The target is the DNA-binding response regulator MtrA, from Bacteria candidate phyla.

Target sequence: MNNKLIFIVDDEPAICRLMRILLEDTGYDIKEFHNGAELMEELLHSALPELVLLDIMLPGMNGYDICRFIKNDPALKQIKVLLFSALSENEMKGKAETSGADAYFSKNIELEYLREKIVTAINPQL

Starting nanobody, numbered sequentially along the chain: QVQLQESGGGLVQAGGSLRLSCAASGRTSSLVSMGWFRQAPGKEREFVATILLRVGETYYTDSVKGRFTISRDNAKNTVYLQMNSLKPDDTAVYYCAASTTVKFAGRTPSSIHYWGQGTQVTVSS

Folding the sequences together gives this model.
């Protein structure tokens, strides 16, 4: 069930809380995850999000592999995946594109720009 | 543009305390983090403490944990560094630092977009 749901995945809880505040006026429910295992468990057993904002550098499992898993699964591939990393966009380009990500951003961008990209990704008709 | 103005540095005996202040002015709504770095003579500028302004989460370098406390007053666009139990090794120029992004939560010099002029802290034995 898609209850206007966004997942945020970052091993720093304060970053997850900051993204929730950034998106609080969108009308979307936000769920936060701090590792890939928690995310994967949720994707298998719960309502699917419209979008996942996914850190690449997670402990134990990198975000490129998680994105690839999502995009290769017929039940999950409709989920928009935006990668969000401390890496530069140049450092991400090849791997992000081969992972199937819908977009990728450096953590070195201003947050209002990121917010606009997230909103556009969930409402592409606008 | 953001301008950072530090105050509160000085000379203090080992074991003493100082409180640094940093007031931000200008386009402060763009700031994500504010904090402090320090530079001793002949050394690289190193991270001391930072706070994520909207959520209040704090980060400290290991050598100051338990002795230094960073806090914020968002109404004044000001952060404070309370430095207790000061040691001679804390002697440095302390720089206020601010970032407009979440990169490393403002804990590296490369993640910083605005720097203050620096204030000298000298801890005598």

All structures here are modeled, so every effect on binding is a prediction rather than a measurement.

## Y59S

Tyr59, in the binder's CDR2, only grazes the target's Glu12 and Ala14. With serine there, the design is expected to be a weaker binder, and the starting sequence remains the template. No reliable binding mode emerges, so the ring may provide more support than its light contacts suggest.

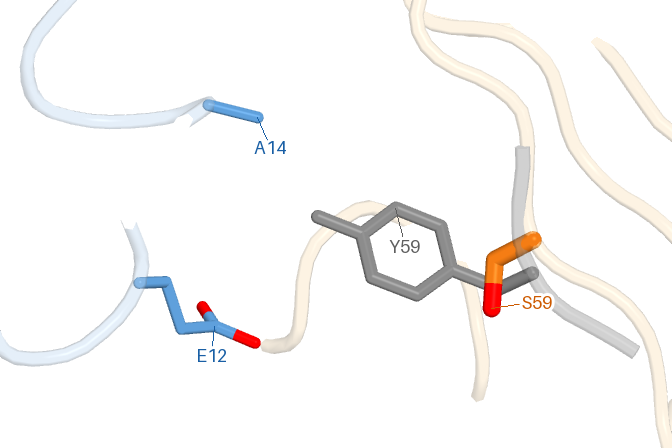
Y59S beside target Glu12 and Ala14, with the old side chain in gray, the new one in orange and target residues in blue. In every panel, a dashed line is a polar contact in that particular model; the text goes by what most predictions agree on, which may be fewer bonds.

## T100L + V102I + H113N

In CDR3, Thr100 brushes target residues Ile109, Glu110 and Leu111, Val102 packs against Phe84, Lys107 and Leu111, and His113 skims Asn108. This variant is expected to be a stronger binder and becomes the template.

Leu100 rests on the target's Glu110 and forms a backbone hydrogen bond with Leu111. Ile102 meets Ile15 and Lys107, while Asn113 has no lasting contact. The larger aliphatic side chains plausibly fill the interface better, though no single edit can be credited.

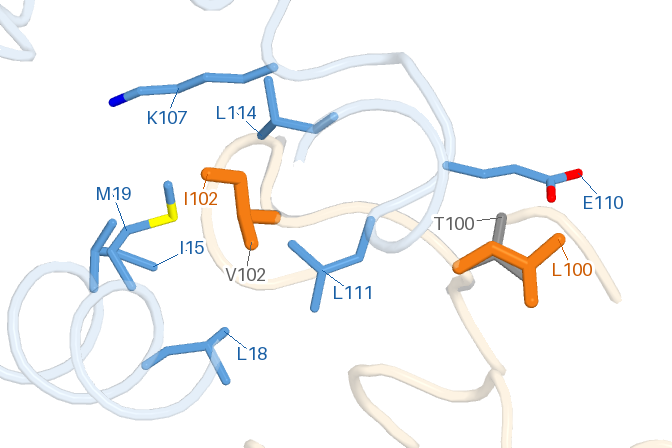
V102I and T100L among target Ile15, Lys107, Glu110, Leu111 and their neighbors.

## I102W

The template's Ile102 sits against the target's Ile15 and Lys107. Tryptophan is expected to make a much weaker binder and is dropped. The complex cannot be modeled with confidence, probably because the rigid indole is too bulky for this largely hydrophobic site.

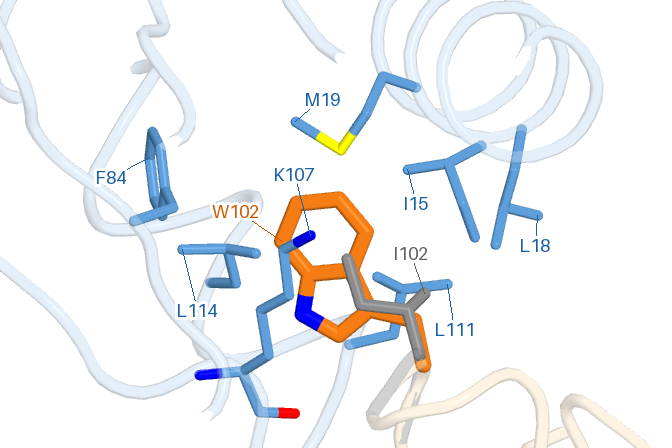
I102W with target Ile15, Leu18, Phe84, Lys107 and Leu111.

## Y59F + I102S

Binder Tyr59 lightly touches target Glu12 and Ala14, and Ile102 contacts Ile15 and Lys107. A much weaker binder is expected, so the template stands. The variant has no dependable placement. Serine gives up nonpolar bulk and phenylalanine gives up a hydroxyl, and either loss could matter.

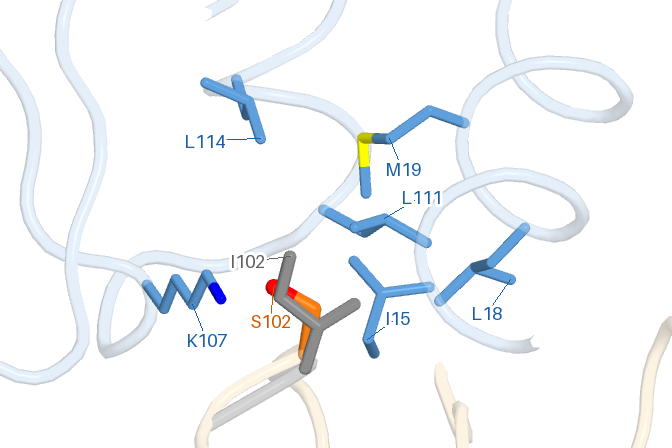
I102S near target Ile15, Leu18, Lys107 and Leu111.

## Y59L + I102M

The same binder residues change, Tyr59 by the target's Glu12 and Ala14, and Ile102 against Ile15 and Lys107. This pair is also expected to give a far weaker binder and is set aside. Its position on the target is uncertain. Both replacements are hydrophobic, which suggests that shape, or the tyrosine hydroxyl, matters too.

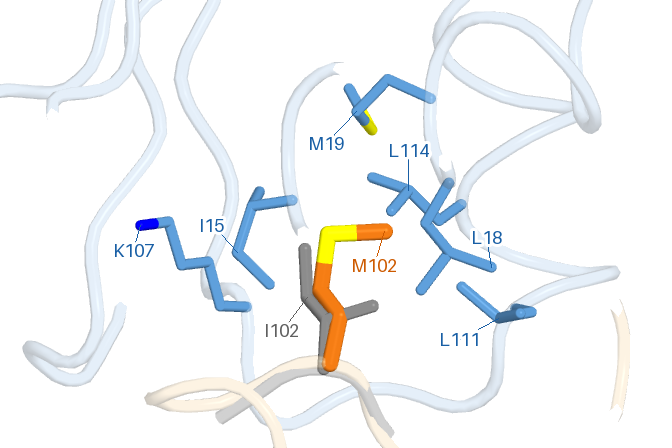
I102M surrounded by target Ile15, Leu18, Met19, Lys107 and Leu111.

## T101N + R107Y

In CDR3, Thr101 lies against the target's Asn108 and Ile109, and Arg107 forms a salt bridge with its Glu12. The variant is expected to be a much weaker binder, and neither edit is kept. No convincing complex results. Tyrosine cannot preserve the charge pair and asparagine lacks threonine's methyl group, so either may be responsible.

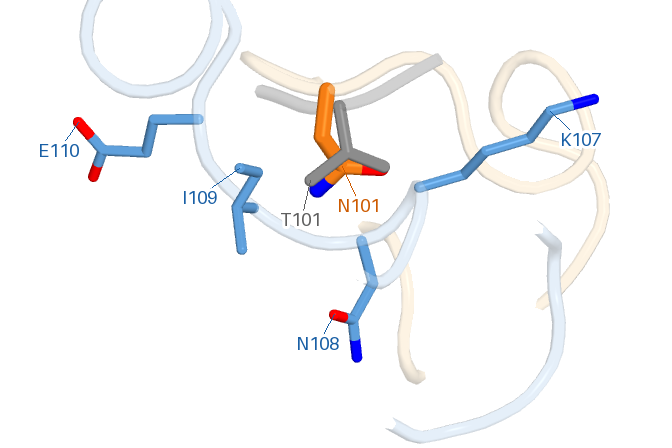
T101N alongside target Lys107, Asn108, Ile109 and Glu110.

## I112M

Ile112, in CDR3, makes no consistent contact with the target. Methionine here is expected to yield a stronger binder and joins the template. Met112 also stays clear of the target, but binder Ile102 now reaches target Leu111. The effect is probably indirect, perhaps through the way the loop settles.

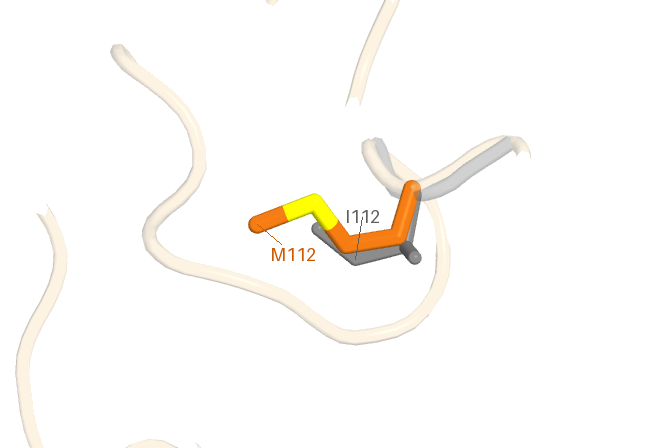
I112M, with no target residue close enough to be drawn.

## Y59R + L100V + F104R

In the current template, Tyr59 packs against and hydrogen-bonds to the target's Glu12. Leu100 contacts Glu110 and the backbone of Leu111, and CDR3's Phe104 leans on Ala86. Together the edits are expected to produce a far weaker binder, leaving the template unchanged. The model finds no trustworthy arrangement. Exchanging both rings for charges while shortening the leucine may cost too much packing.

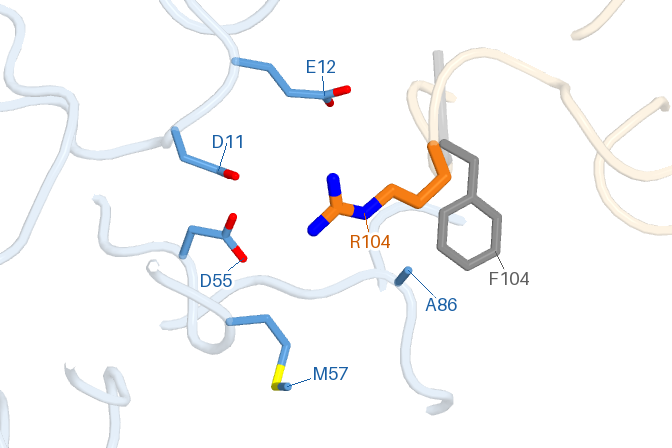
F104R near target Asp11, Glu12, Asp55, Met57 and Ala86.

## L52I + F104I

Leu52, in CDR2, rests on the target's Ala14, and Phe104 on its Ala86. The expectation is a much weaker binder, and both edits are discarded.

Ile52 only grazes target Leu18, and Ile104 holds no steady contact. Binder Arg54 also loses its packing with Leu18, as does Tyr59 with Glu12. Branching closer to the backbone may unsettle how the loops sit.

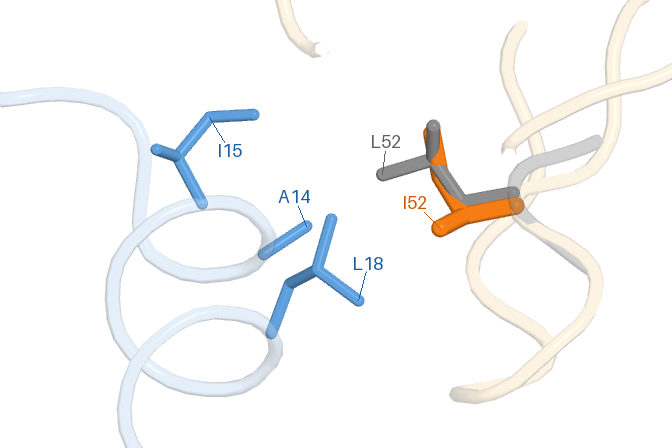
L52I beside target Ala14, Ile15 and Leu18.

## E57R + S110W

CDR2's Glu57 packs against target Ala14 and forms a salt bridge with Arg17, while CDR3's Ser110 brushes Asn108. This variant is expected to be a far weaker binder and is not adopted. It lacks a reliable binding mode. Arginine facing the target's Arg17 would likely be repelled, although the tryptophan's bulk could also interfere.

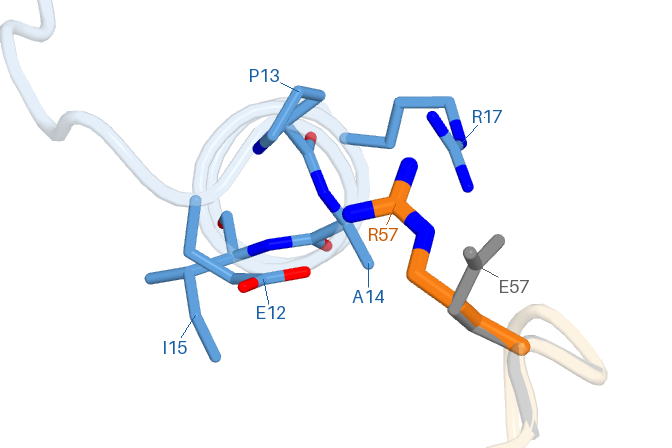
E57R laid onto the template's pose, near target Glu12, Ala14 and Arg17.

## V55F

Val55, in CDR2, nestles against Arg17 and Leu18 on a target helix. Phenylalanine is expected to make a much weaker binder, so valine stays. No confident placement is found, suggesting that this spot suits a compact nonpolar side chain better than a ring.

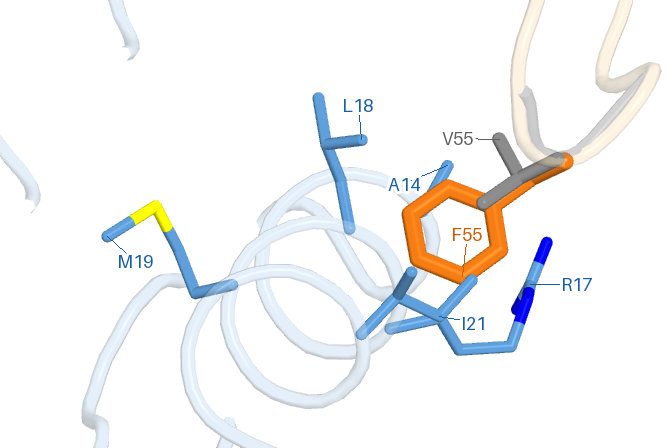
V55F laid onto the template's pose, by target Arg17, Leu18 and Ile21.

## E57Q + K103G

Binder Glu57 touches target Ala14 and pairs with Arg17, and Lys103 in CDR3 lies along the target's Lys107 and Asn108. A stronger binder is expected, and this variant becomes the template.

Gln57 keeps the Ala14 contact and hydrogen-bonds to Arg17, so the salt bridge appears dispensable. Gly103 makes a backbone hydrogen bond with target Lys107, as Lys103 does in the starting design. Removing a positive charge beside that lysine may help, but the two effects cannot be separated.

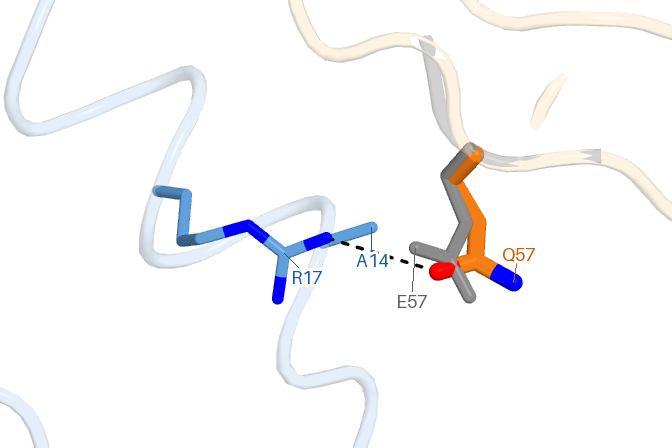
E57Q with target Ala14 and Arg17.

## V55E + F104T

The template's Val55 contacts target Arg17 and Leu18, and Phe104 contacts Ala86. With both replaced, the design is expected to be a much weaker binder, and the template holds.

Glu55 gains a salt bridge with the target's Arg17 and touches Ile21, but leaves Leu18. Thr104 has no stable contact, and binder Ile102 loses the packing it has by now regained with target Phe84. The new charge pair apparently cannot offset the lost hydrophobic contacts.

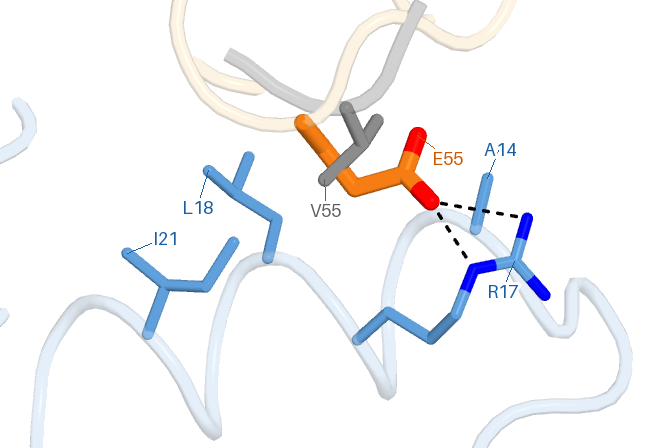
V55E near target Ala14, Arg17, Leu18 and Ile21.

## F104G + A105I

In CDR3, Phe104 rests on the target's Ala86, and Ala105 just reaches its Ile15. The variant is expected to be a comparable binder, so the template is retained.

Gly104 makes no steady contact and binder Ile102 loses target Leu111, but Ile105 packs against Glu12 and Ile15. That gain may balance the losses, which would make the ring at 104 replaceable when a neighbor compensates.

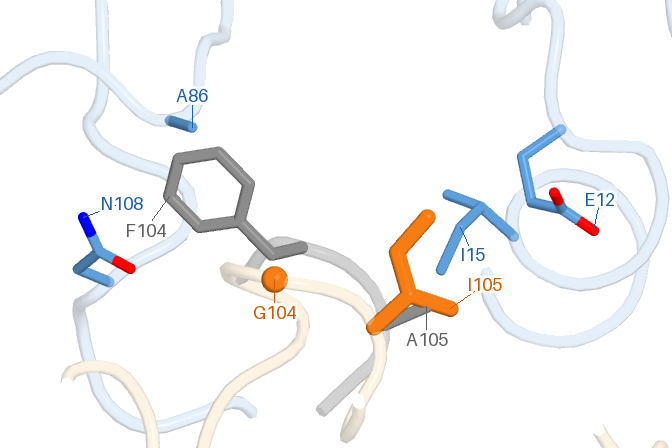
A105I and F104G with target Glu12, Ile15, Ala86 and Asn108.

## R54S + T108D

Arg54, in CDR2, lies against target Leu18, while Thr108, in CDR3, has no persistent target contact. The pair is expected to give a stronger binder and is carried forward.

Ser54 only skims the target's Leu18 and Ile21, and Asp108 stays off the interface, but binder Ser111 gains a hydrogen bond to target Asn108. The edited residues' own contacts do not explain the gain, which may come from a shift in CDR3.

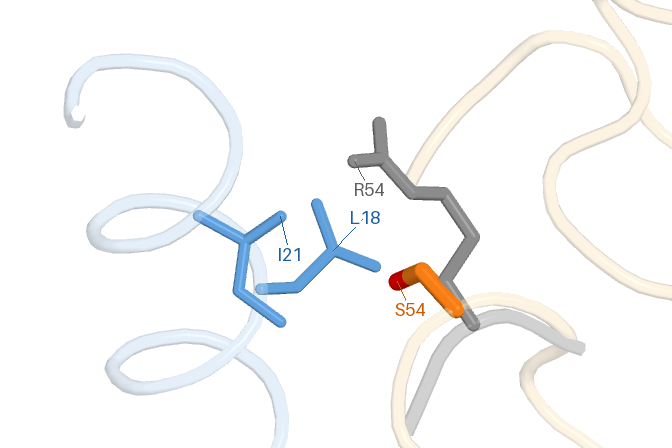
R54S next to target Leu18 and Ile21.

## The final design and the target's preferences

The best design carries R54S + E57Q + T100L + V102I + K103G + T108D + I112M + H113N. Its modeled interface is confident, and it is expected to be a much stronger binder than the starting nanobody.

Final sequence: QVQLQESGGGLVQAGGSLRLSCAASGRTSSLVSMGWFRQAPGKEREFVATILLSVGQTYYTDSVKGRFTISRDNAKNTVYLQMNSLKPDDTAVYYCAASLTIGFAGRDPSSMNYWGQGTQVTVSS

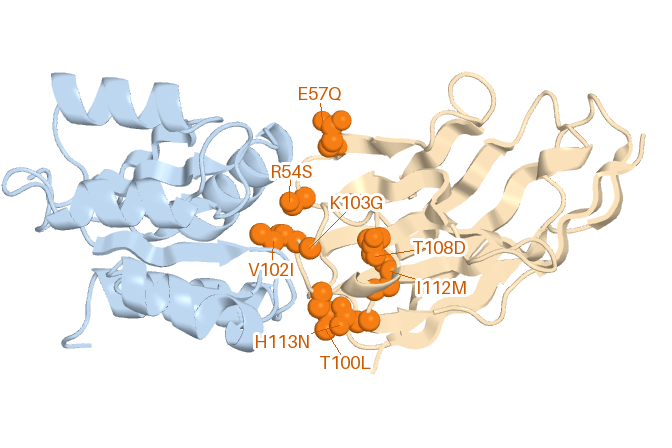
The final complex, with the target in pale blue, the binder in pale orange and side chains that differ from the start as orange spheres.

The predictions favor a medium-sized, branched hydrophobic residue at binder position 102, where isoleucine contacts the target's Ile15, Leu18, Phe84, Lys107 and Leu111. Around it, binder Leu100, Ile102 and Gly103 hydrogen-bond to the target's backbone, Thr101 rests on Asn108 and Ile109, and Val32 in CDR1 covers Leu111. Phe104 against target Ala86 is worth keeping unless nearby packing replaces it.

Along the target's helix, the models favor compact Val55 against Arg17 and Leu18, and neutral, polar Gln57 facing Arg17. The target's Glu12 is served by the binder's Tyr59 and positively charged Arg107, and its Asn108 by a hydrogen bond from Ser111.

The clearest changes to avoid are large aromatics at binder positions 55 and 102, and serine at 59. Positive charge at 57, negative charge at 55, isoleucine at 52, serine or methionine at 102 and loss of Arg107 also look unfavorable, though each appears only alongside other edits.